# Reading a Helical Face: Nanobody Variants Against a DUF465 Domain Protein

E40 is one of only two acidic residues in a stretch of the target otherwise rich in arginine. It lies on a helix, with R33 and R67 also on helices, R53 and R55 in a loop, and alanines and leucines in between. A binder here must satisfy charge and cover greasy surface at once.

The target is a DUF465 domain-containing protein from Undibacterium, and the binder is a nanobody. Both the complexes and the binding outcomes below are computed from models, not measured at the bench. Residues are numbered sequentially along each chain shown, so the nanobody numbers follow no antibody scheme.

Target sequence: MSISLLSHALEKECPELAEKIAMLRKDDPHFVRLLAAHDEVDSQITSDEAGTRQRLDDATLQQLKLRRCQLKDELYKIASNGSGNPCS

Starting nanobody, the first current lead: QVQLVESGGGLVQAEGSLRLSCLVSGDISRFFIEGWYRQAPGKQREFVARIYFNGNIAYADSVRGRFTISKDNSKKTLYLQMGSLQPEDTAVYYCRLASWGLYWGQGTQVTVSS

The two are predicted to dock like this:
């Protein structure tokens, strides 16, 4: 798993959380596992949209997109100390 | 919190069959992607098969038609039925589950002799 994929995406969306995210990636095994789950789901979606892997049916793709959103929301909650609102 | 234990590996002759099991501690119904990966000596870990939560299944081209992935939620177990085994199927096989985290098993060795 590339260390830079999701952390770059989160840092771009919420630059004020960048230092906290860097700390969590080093110190919190739960955050690391959750980040890896997000990356796995994102990889499945991205590969399908690029046409570089076996094609997913529409129902599976939509389920994965929902799960990616849910995983991202949970990552933001942890990084923001439970504020619950992602950066705009 | 979640632990995965693979079993069922071993030494088998070419054209033989094996059934791998992955016992999940915890609630298996909360996983969105369940799958098997393998790593042969000197190679990178590669995808073998996966089940999505809606029951859809994907296989690597190298195993399509020979391997069958399935799960039994009541036994908290993910399975890989491997048939028509060939020496190139020799690898450590890992189960992998994704939900609110990504979890790997410790692996089980499969060795296919010619």
């Amino acid at each position: 798993m590339s260390i830079s994929l999701l952390s770059h995406a989160l840092e771009k969306e919420c630059p004020e959380l960048a230092e906290k995210i860097a700390m969590l990636r080093k110190d919190d095994p739960h955050f690391v596992r959750l980040l890896a789950a997000h990356d796995e789901v994102d990889s499945q979606i991205t590969s399908d949209e690029a046409g570089t892997r076996q094609r997913l049916d529409d129902a599976t793709l939509q389920q994965l997109k929902l799960r990616r959103c849910q995983l991202k929301d949970e990552l933001y909650k942890i990084a923001s100390n439970g504020s619950g609102n992602p950066c705009s | 919190q979640v632990q995965l234990v693979e079993s069922g590996g071993g030494l088998v002759q070419a054209e033989g069959s094996l059934r791998l099991s992955c016992l999940v501690s915890g609630d298996i119904s909360r996983f969105f992607i369940e799958g098997w990966y393998r790593q042969a000596p000197g190679k990178q870990r590669e995808f073998v098969a996966r089940i999505y939560f809606n029951g859809n299944i994907a296989y690597a081209d190298s195993v399509r038609g020979r391997f069958t992935i399935s799960k039994d939620n009541s036994k908290k177990t993910l399975y890989l039925q491997m048939g028509s085994l060939q020496p190139e199927d020799t690898a450590v096989y890992y189960c992998r589950l994704a939900s609110w985290g990504l979890y790997w098993g410790q692996g089980t060795q499969v060795t296919v002799s010619s």

The model does not place this starting nanobody on the target with any confidence, so its contacts cannot be read.

## 1. I33L with Y52F

Q: I33 is in CDR1 and Y52 in CDR2. One mutation reshapes an aliphatic side chain, and the other removes a tyrosine's hydroxyl. What happens to the predicted affinity?

A: It falls, and the lead is unchanged. Neither the old pair nor the new one has a trustworthy placement, so the contacts offer no explanation. Since the mutations arrive together, the loss cannot be assigned to either.

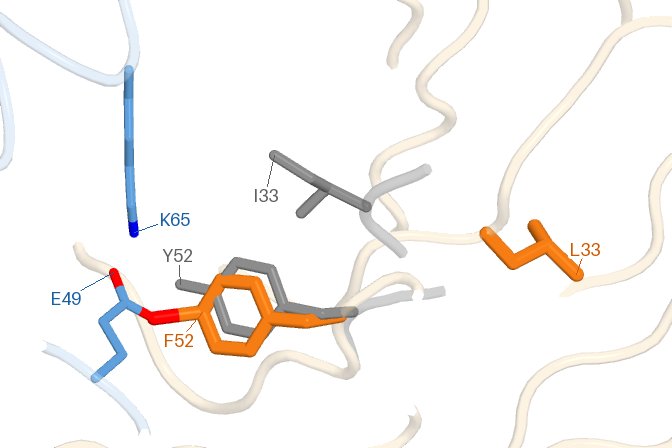
The mutations I33L and Y52F, with the old side chains gray, the new ones orange and target residues E49 and K65 blue; the old binder is laid onto the new pose. Here and below, any dashes link polar atoms that lie close in one sampled model; the text goes by what most predictions agree on, which may be fewer bonds.

## 2. G101Y

Q: G101, in CDR3, has no side chain. How does the calculation judge a large aromatic ring there?

A: G101Y is disfavored by the calculation, and G101 stays. The pose remains uncertain before and after, so no contact accounts for the result. Crowding by the added ring is one possible reason, but only an inference.

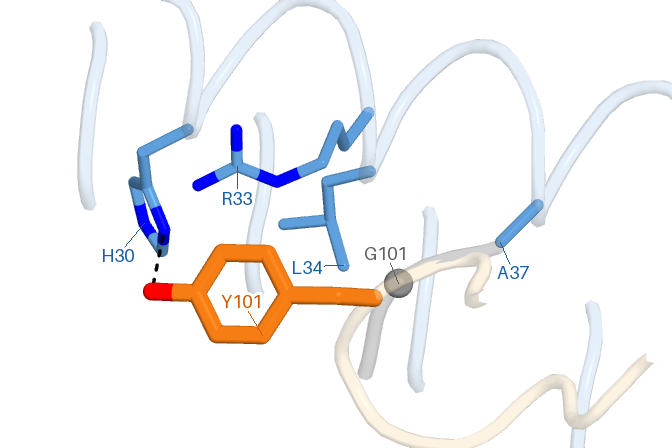
The mutation G101Y, with target residues H30, R33, L34 and A37.

## 3. G101L

Q: What if the same CDR3 glycine receives an aliphatic side chain instead of an aromatic one?

A: This variant also underperforms in silico, and the lead is retained. Again there is no dependable pose to inspect. Tyrosine and leucine differ in chemistry but share added bulk, which perhaps makes size the common problem.

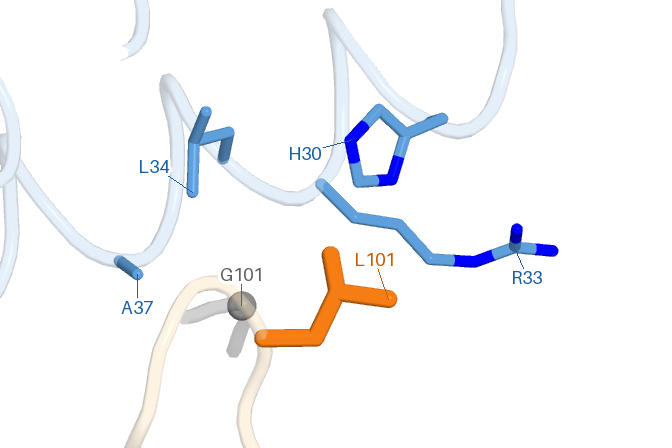
The mutation G101L, with target residues H30, R33, L34 and A37.

## 4. N56Q

Q: In CDR2, N56Q keeps the amide group and lengthens the side chain by one carbon. Does that matter?

A: It is predicted to improve binding by a large margin, and N56Q enters the current lead. N56 had no confident placement. Q56 now hydrogen-bonds through its side chain to the backbone of target residues R55 and D57, hydrogen-bonds to T60, and lies against L56. The extra length probably helps the amide reach these polar partners.

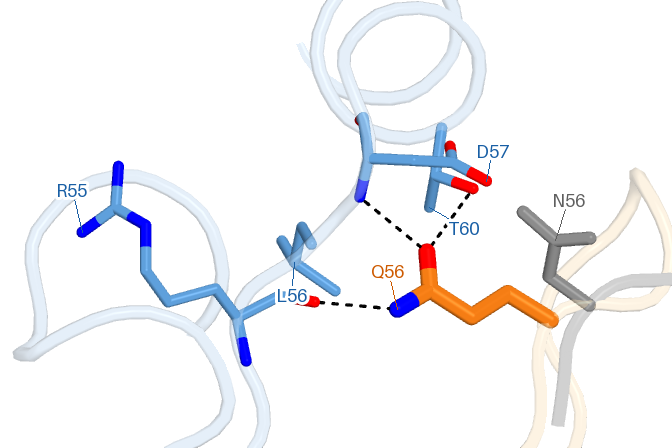
The mutation N56Q, with target residues R55, L56, D57 and T60.

## 5. F32V with A98V

Q: F32 in CDR1 gets smaller while A98 in CDR3 gets larger, both becoming valine. Where does the predicted affinity go?

A: It rises plainly, and both mutations join the current lead. F32 packed against R67 and L71; V32 packs against L64 and R67. A98 made only slight contact with E40, whereas V98 rests on A37. Elsewhere, R30 and S99 gain backbone hydrogen bonds to R67 and I33 packs on Q44, while R50 loses its hydrogen bond to Q44. Small valines may suit this surface of alanine and leucine, but the pair shares the credit.

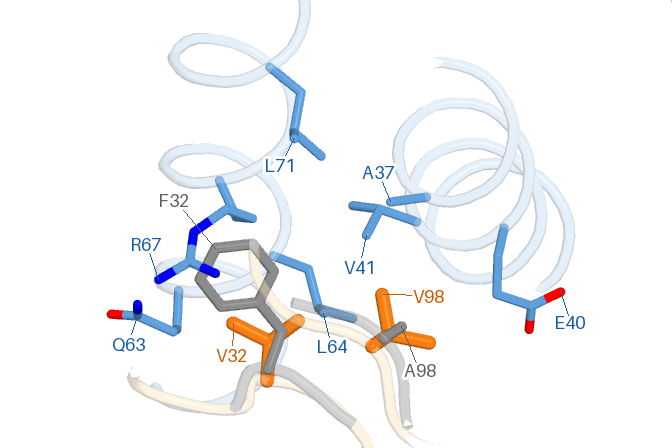
The mutations F32V and A98V, with target residues A37, E40, V41, Q63, L64, R67 and L71.

## 6. Q56N with V98A

Q: This variant restores the starting residues at two positions, one in CDR2 and one in CDR3. Is the reversal tolerated?

A: No: it is predicted to be severely damaging, and Q56 and V98 remain. Q56 had been bonded to the backbone of R55 and D57 and to T60, while V98 packed on A37. With N56 and A98, the model no longer finds a confident pose. The shorter amide is a likely contributor, given what N56Q did alone, but the share due to V98A is not isolated.

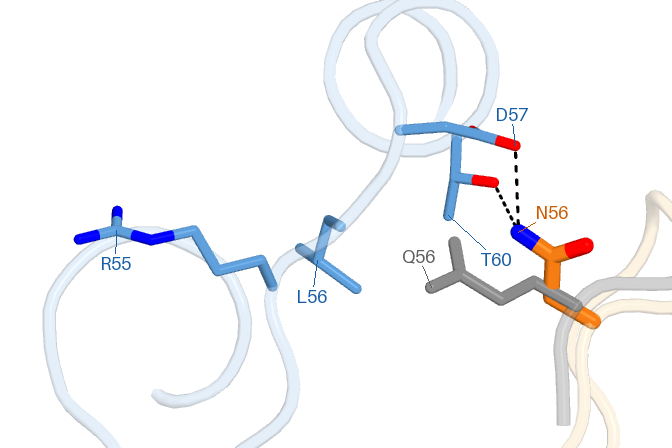
The mutation Q56N, with target residues R55, L56, D57 and T60.

## 7. R30G

Q: R30 in CDR1 loses its entire side chain, charge included. How much does the prediction move?

A: Hardly at all; the variant matches the lead, which is kept. R30 touches the target through its backbone, hydrogen-bonded to R67, and G30 loses that bond. V32 and I33 also lose packing, but F31 now packs on R67 and the backbone of Y59 bonds to Q54. These exchanges may roughly cancel.

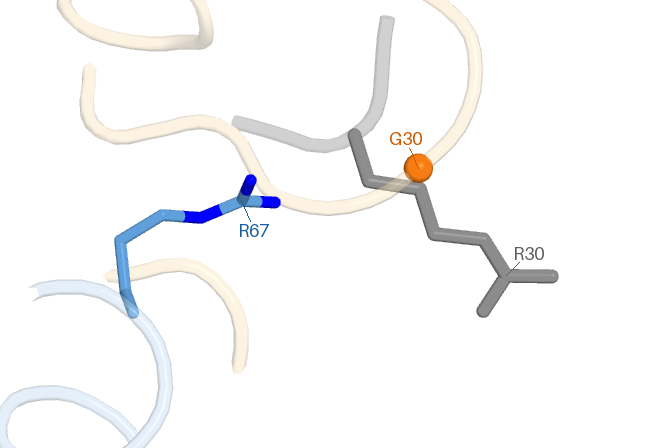
The mutation R30G, with target residue R67.

## 8. E34M

Q: E34, also in CDR1, swaps a negative charge for a flexible, nonpolar side chain. Is that an advantage?

A: The mutation is predicted to be advantageous, and E34M is carried forward. Yet neither E34 nor M34 makes a steady contact with the target. The interface therefore does not explain the gain; an effect within the nanobody itself is possible, but nothing here shows it.

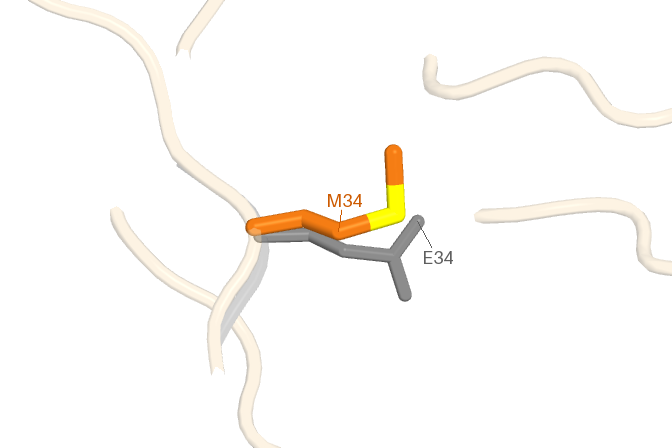
The mutation E34M, with no target residue close enough to be drawn.

## 9. I57T with A58G

Q: Two neighbors in CDR2 become a small polar residue and a glycine. What does the calculation make of the pair?

A: It is indifferent: predicted affinity is about level, and the lead stands. I57 and A58 only brushed Q54, and T57 and G58 lose even that. L102 also gives up its packing on E40. Positions with so little contact probably have little to lose.

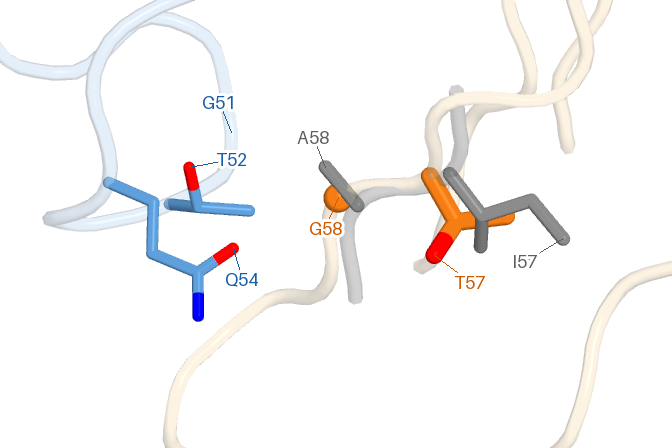
The mutations I57T and A58G, with target residues G51, T52 and Q54.

## 10. A58G

Q: What does the glycine at position 58 do by itself?

A: It is predicted to be tolerated, with no real change, and A58 stays in the lead. Alanine and glycine alike make only marginal contact with Q54. Removing one methyl group from such a light contact plausibly costs little.

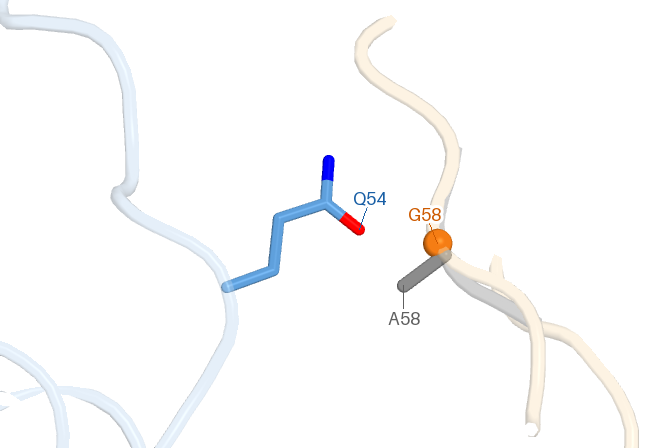
The mutation A58G, with target residue Q54.

## 11. R50L

Q: R50 in CDR2 becomes leucine, exchanging a long charged side chain for a greasy one. Better or worse?

A: Far worse in the prediction, so R50 is kept. It packs on Q44, although it also sits near the like charge of R53. L50 escapes that repulsion but scarcely meets Q44, and V32 and I33 lose their packing on L64. Leucine's lack of polar groups may suit this mixed, polar spot poorly.

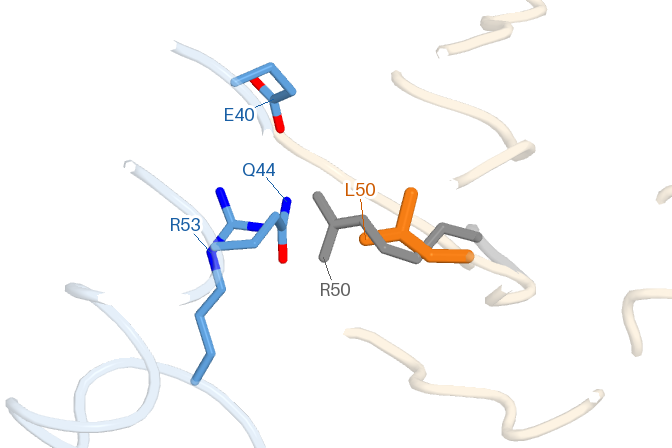
The mutation R50L, with target residues E40, Q44 and R53.

## 12. W100E

Q: CDR3 residue W100 becomes glutamate, in a region where the target carries the positive R67. Can charge replace an aromatic ring?

A: Not according to the calculation, which disfavors the variant; W100 remains. The tryptophan packs on R67, Q70 and L71. E100 only grazes L34, A37, R67 and L71, with no salt bridge to R67. Lost aromatic surface is the likely cost.

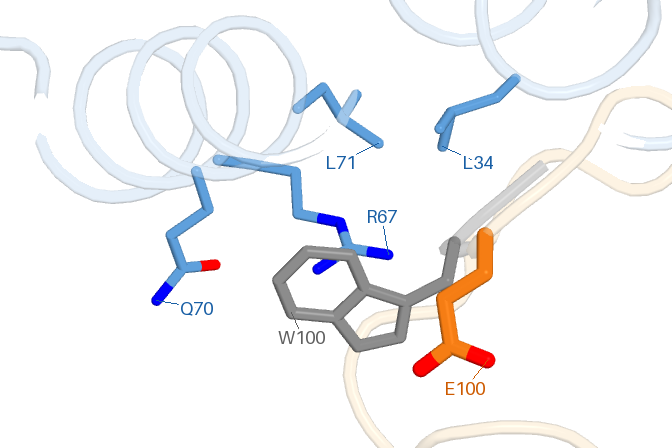
The mutation W100E, with target residues L34, R67, Q70 and L71.

## 13. N54L

Q: N54 sits in CDR2. Does a larger, nonpolar side chain help there?

A: It neither helps nor hurts: the variant performs level with the lead, which is unchanged. N54 has slight contact with D57, A59 and T60, while L54 packs on A59. The new nonpolar contact may simply offset what the polar residue offered.

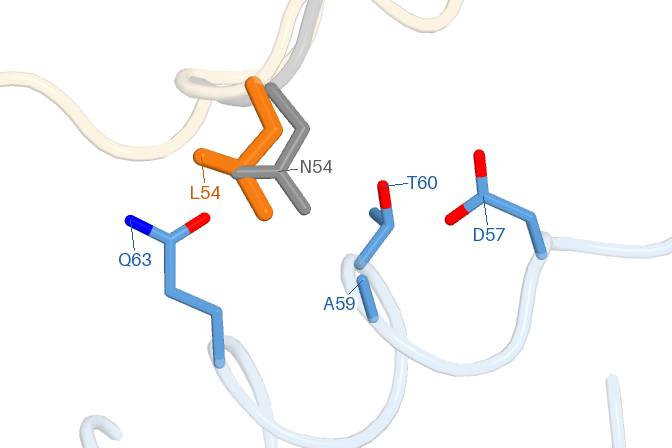
The mutation N54L, with target residues D57, A59, T60 and Q63.

## 14. A58G with R96S

Q: The CDR2 glycine returns, now beside a CDR3 mutation that removes the charge of R96. What is the combined effect?

A: Predicted affinity holds about steady, and neither mutation is adopted. R96 packs on E40 and forms a salt bridge with it; S96 does neither. R50, however, now makes a salt bridge with E40, and V98 packs there too, while Y52 loses packing on Q44 and L102 on E40. A second arginine answering the same acid may explain the balance.

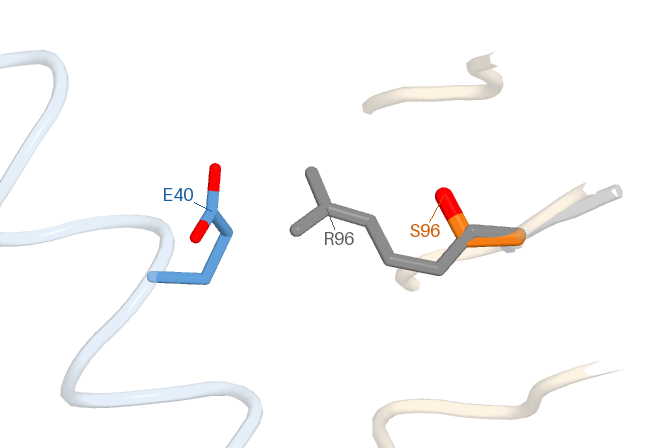
The mutation R96S, with target residue E40.

## 15. I33R with G101S

Q: I33 in CDR1 gains a long positive side chain, and G101 in CDR3 gains a small polar one. Does the complex survive?

A: The prediction worsens sharply, and the lead stays. I33 packs on Q44 and L64, and G101 lightly touches R33, L34 and A37; the variant has no confident pose. A charged group facing nonpolar L64 is a plausible fault, but G101S may contribute as well.

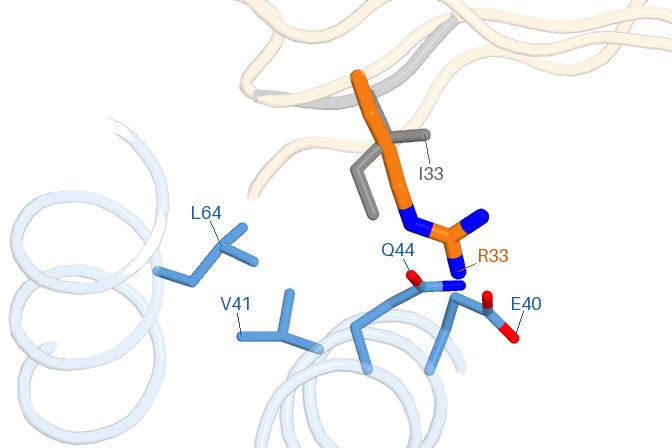
The mutation I33R, with target residues E40, V41, Q44 and L64; the variant is laid onto the earlier design's pose.

## 16. Y52R with N54T

Q: Two CDR2 residues change: an aromatic one becomes arginine, and asparagine becomes threonine. How does this fare?

A: It is predicted to impair binding heavily, so Y52 and N54 are retained. Y52 hydrogen-bonds to Q44 and packs on Q44, L56, T60 and L64. In the variant the nanobody adopts a different pose, where R52 forms a salt bridge with D73 and T54 has no steady contact. One new charge pair probably cannot repay the lost aromatic packing, though N54T is not separated from it.

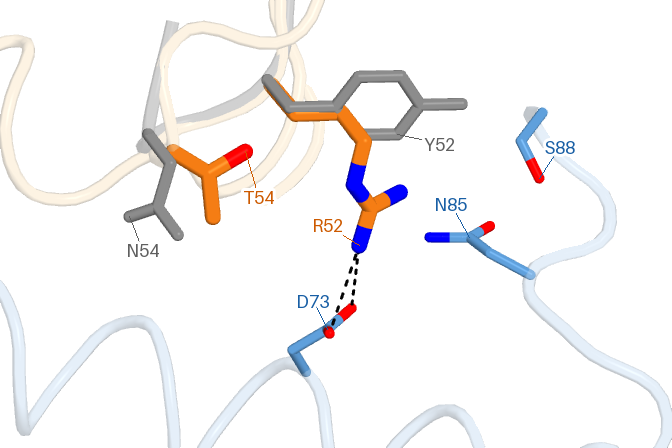
The mutations Y52R and N54T, with target residues D73, N85 and S88; the old binder is laid onto the new pose.

## 17. R96T

Q: R96 in CDR3 becomes threonine, this time with no companion mutation. Is the charge dispensable?

A: The variant underperforms in silico, so R96 stays. Its packing and salt bridge with E40 vanish. R50 again takes up a salt bridge with E40, and Y37 hydrogen-bonds to it, but V32 loses its packing on L64 and R67. The backbone bond to R67 passes from R30 to F31. The substitute charge pair seems not to cover all these losses.

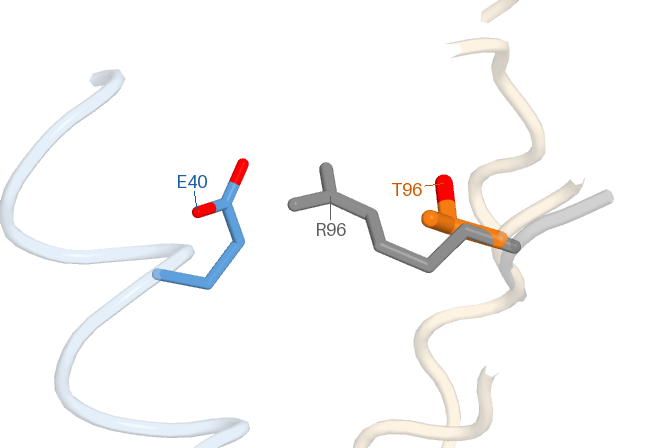
The mutation R96T, with target residue E40.

## 18. I57T with R96S

Q: Serine at position 96 comes back, now paired with I57T in CDR2. Does the result resemble the earlier serine variant?

A: No, this pair is disfavored by the calculation, and the lead holds. As with threonine, R50 and Y37 turn to E40 while V32 loses L64 and R67, and R30 loses its backbone bond to R67. T57 drops only a faint touch on Q54. Losing R96's charge is the likelier burden, but the pairing leaves doubt.

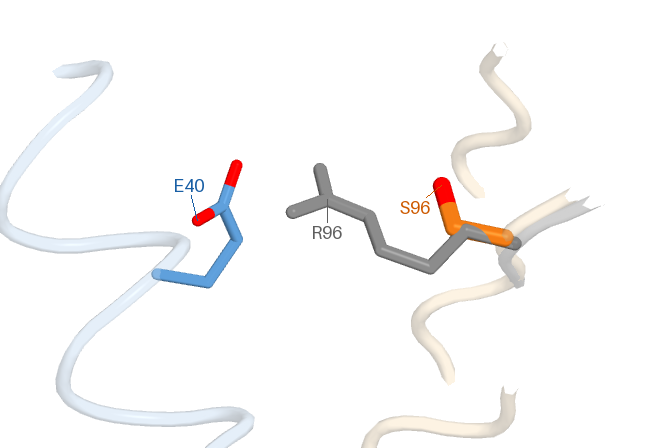
The mutation R96S, with target residue E40.

## 19. N54S

Q: CDR2 residue N54 becomes serine, smaller but still polar. Is that a mild change?

A: Not in the model: predicted affinity falls steeply, and N54 is kept. N54 makes only light contact with D57, A59 and T60, yet S54 leaves no confident pose. Such faint contacts do not explain so large a drop, especially as leucine was tolerated here.

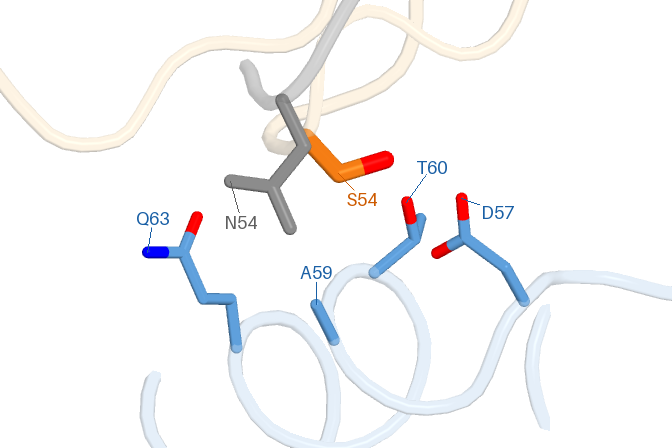
The mutation N54S, with target residues D57, A59, T60 and Q63; the variant is laid onto the earlier design's pose.

## The final lead

The best design overall carries F32V, E34M, N56Q and A98V. It is predicted to bind far better than the starting nanobody, through an interface modeled with moderate confidence.

Final nanobody: QVQLVESGGGLVQAEGSLRLSCLVSGDISRFVIMGWYRQAPGKQREFVARIYFNGQIAYADSVRGRFTISKDNSKKTLYLQMGSLQPEDTAVYYCRLVSWGLYWGQGTQVTVSS

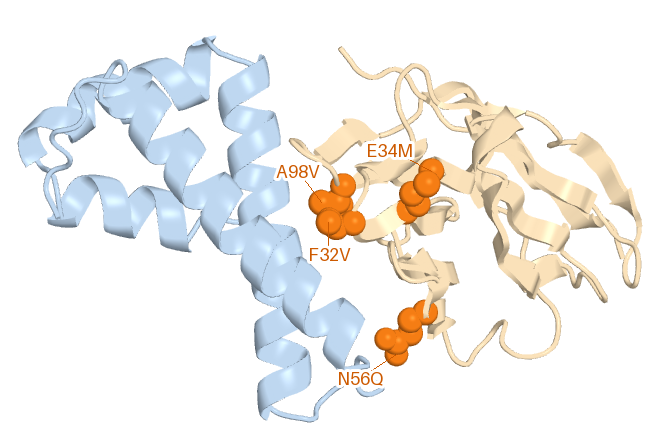
The whole final complex, with the target pale blue, the binder pale orange and the side chains that differ from the start shown as orange spheres.

## What this target wants from a binder

The predictions favor a CDR2 that anchors the loop from R53 to D57 and the helix beside it. Position 56 wants a glutamine, whose side chain reaches the backbone of R55 and D57 as well as T60; asparagine appears too short. Position 52 favors tyrosine, which combines aromatic packing with a hydrogen bond to Q44. Both variants that replaced it fared worse, though each carried a second mutation. Position 50 favors arginine over leucine, despite the nearby R53.

In CDR3, E40 calls for a positive partner. R96 fills that role, and R50 can step in, but only sometimes without a predicted cost. W100 supplies broad aromatic cover over R67, Q70 and L71, which glutamate does not replace. Position 101 is best left as glycine: tyrosine and leucine each scored worse, and serine did so alongside another mutation.

Small aliphatic residues appear to suit the nonpolar patches, with V32 near L64 and V98 on A37, though these two were gained together. I33 also packs on L64, and a charge there looks risky, with the same caution about a paired mutation.

Some positions leave more freedom. R30G and A58G barely shift the prediction, and I57T with A58G is also neutral. Position 54 is less simple, accepting leucine but not serine for reasons the contacts do not reveal. M34 is favored without touching the target, a reminder that not every predicted gain can be read from the interface.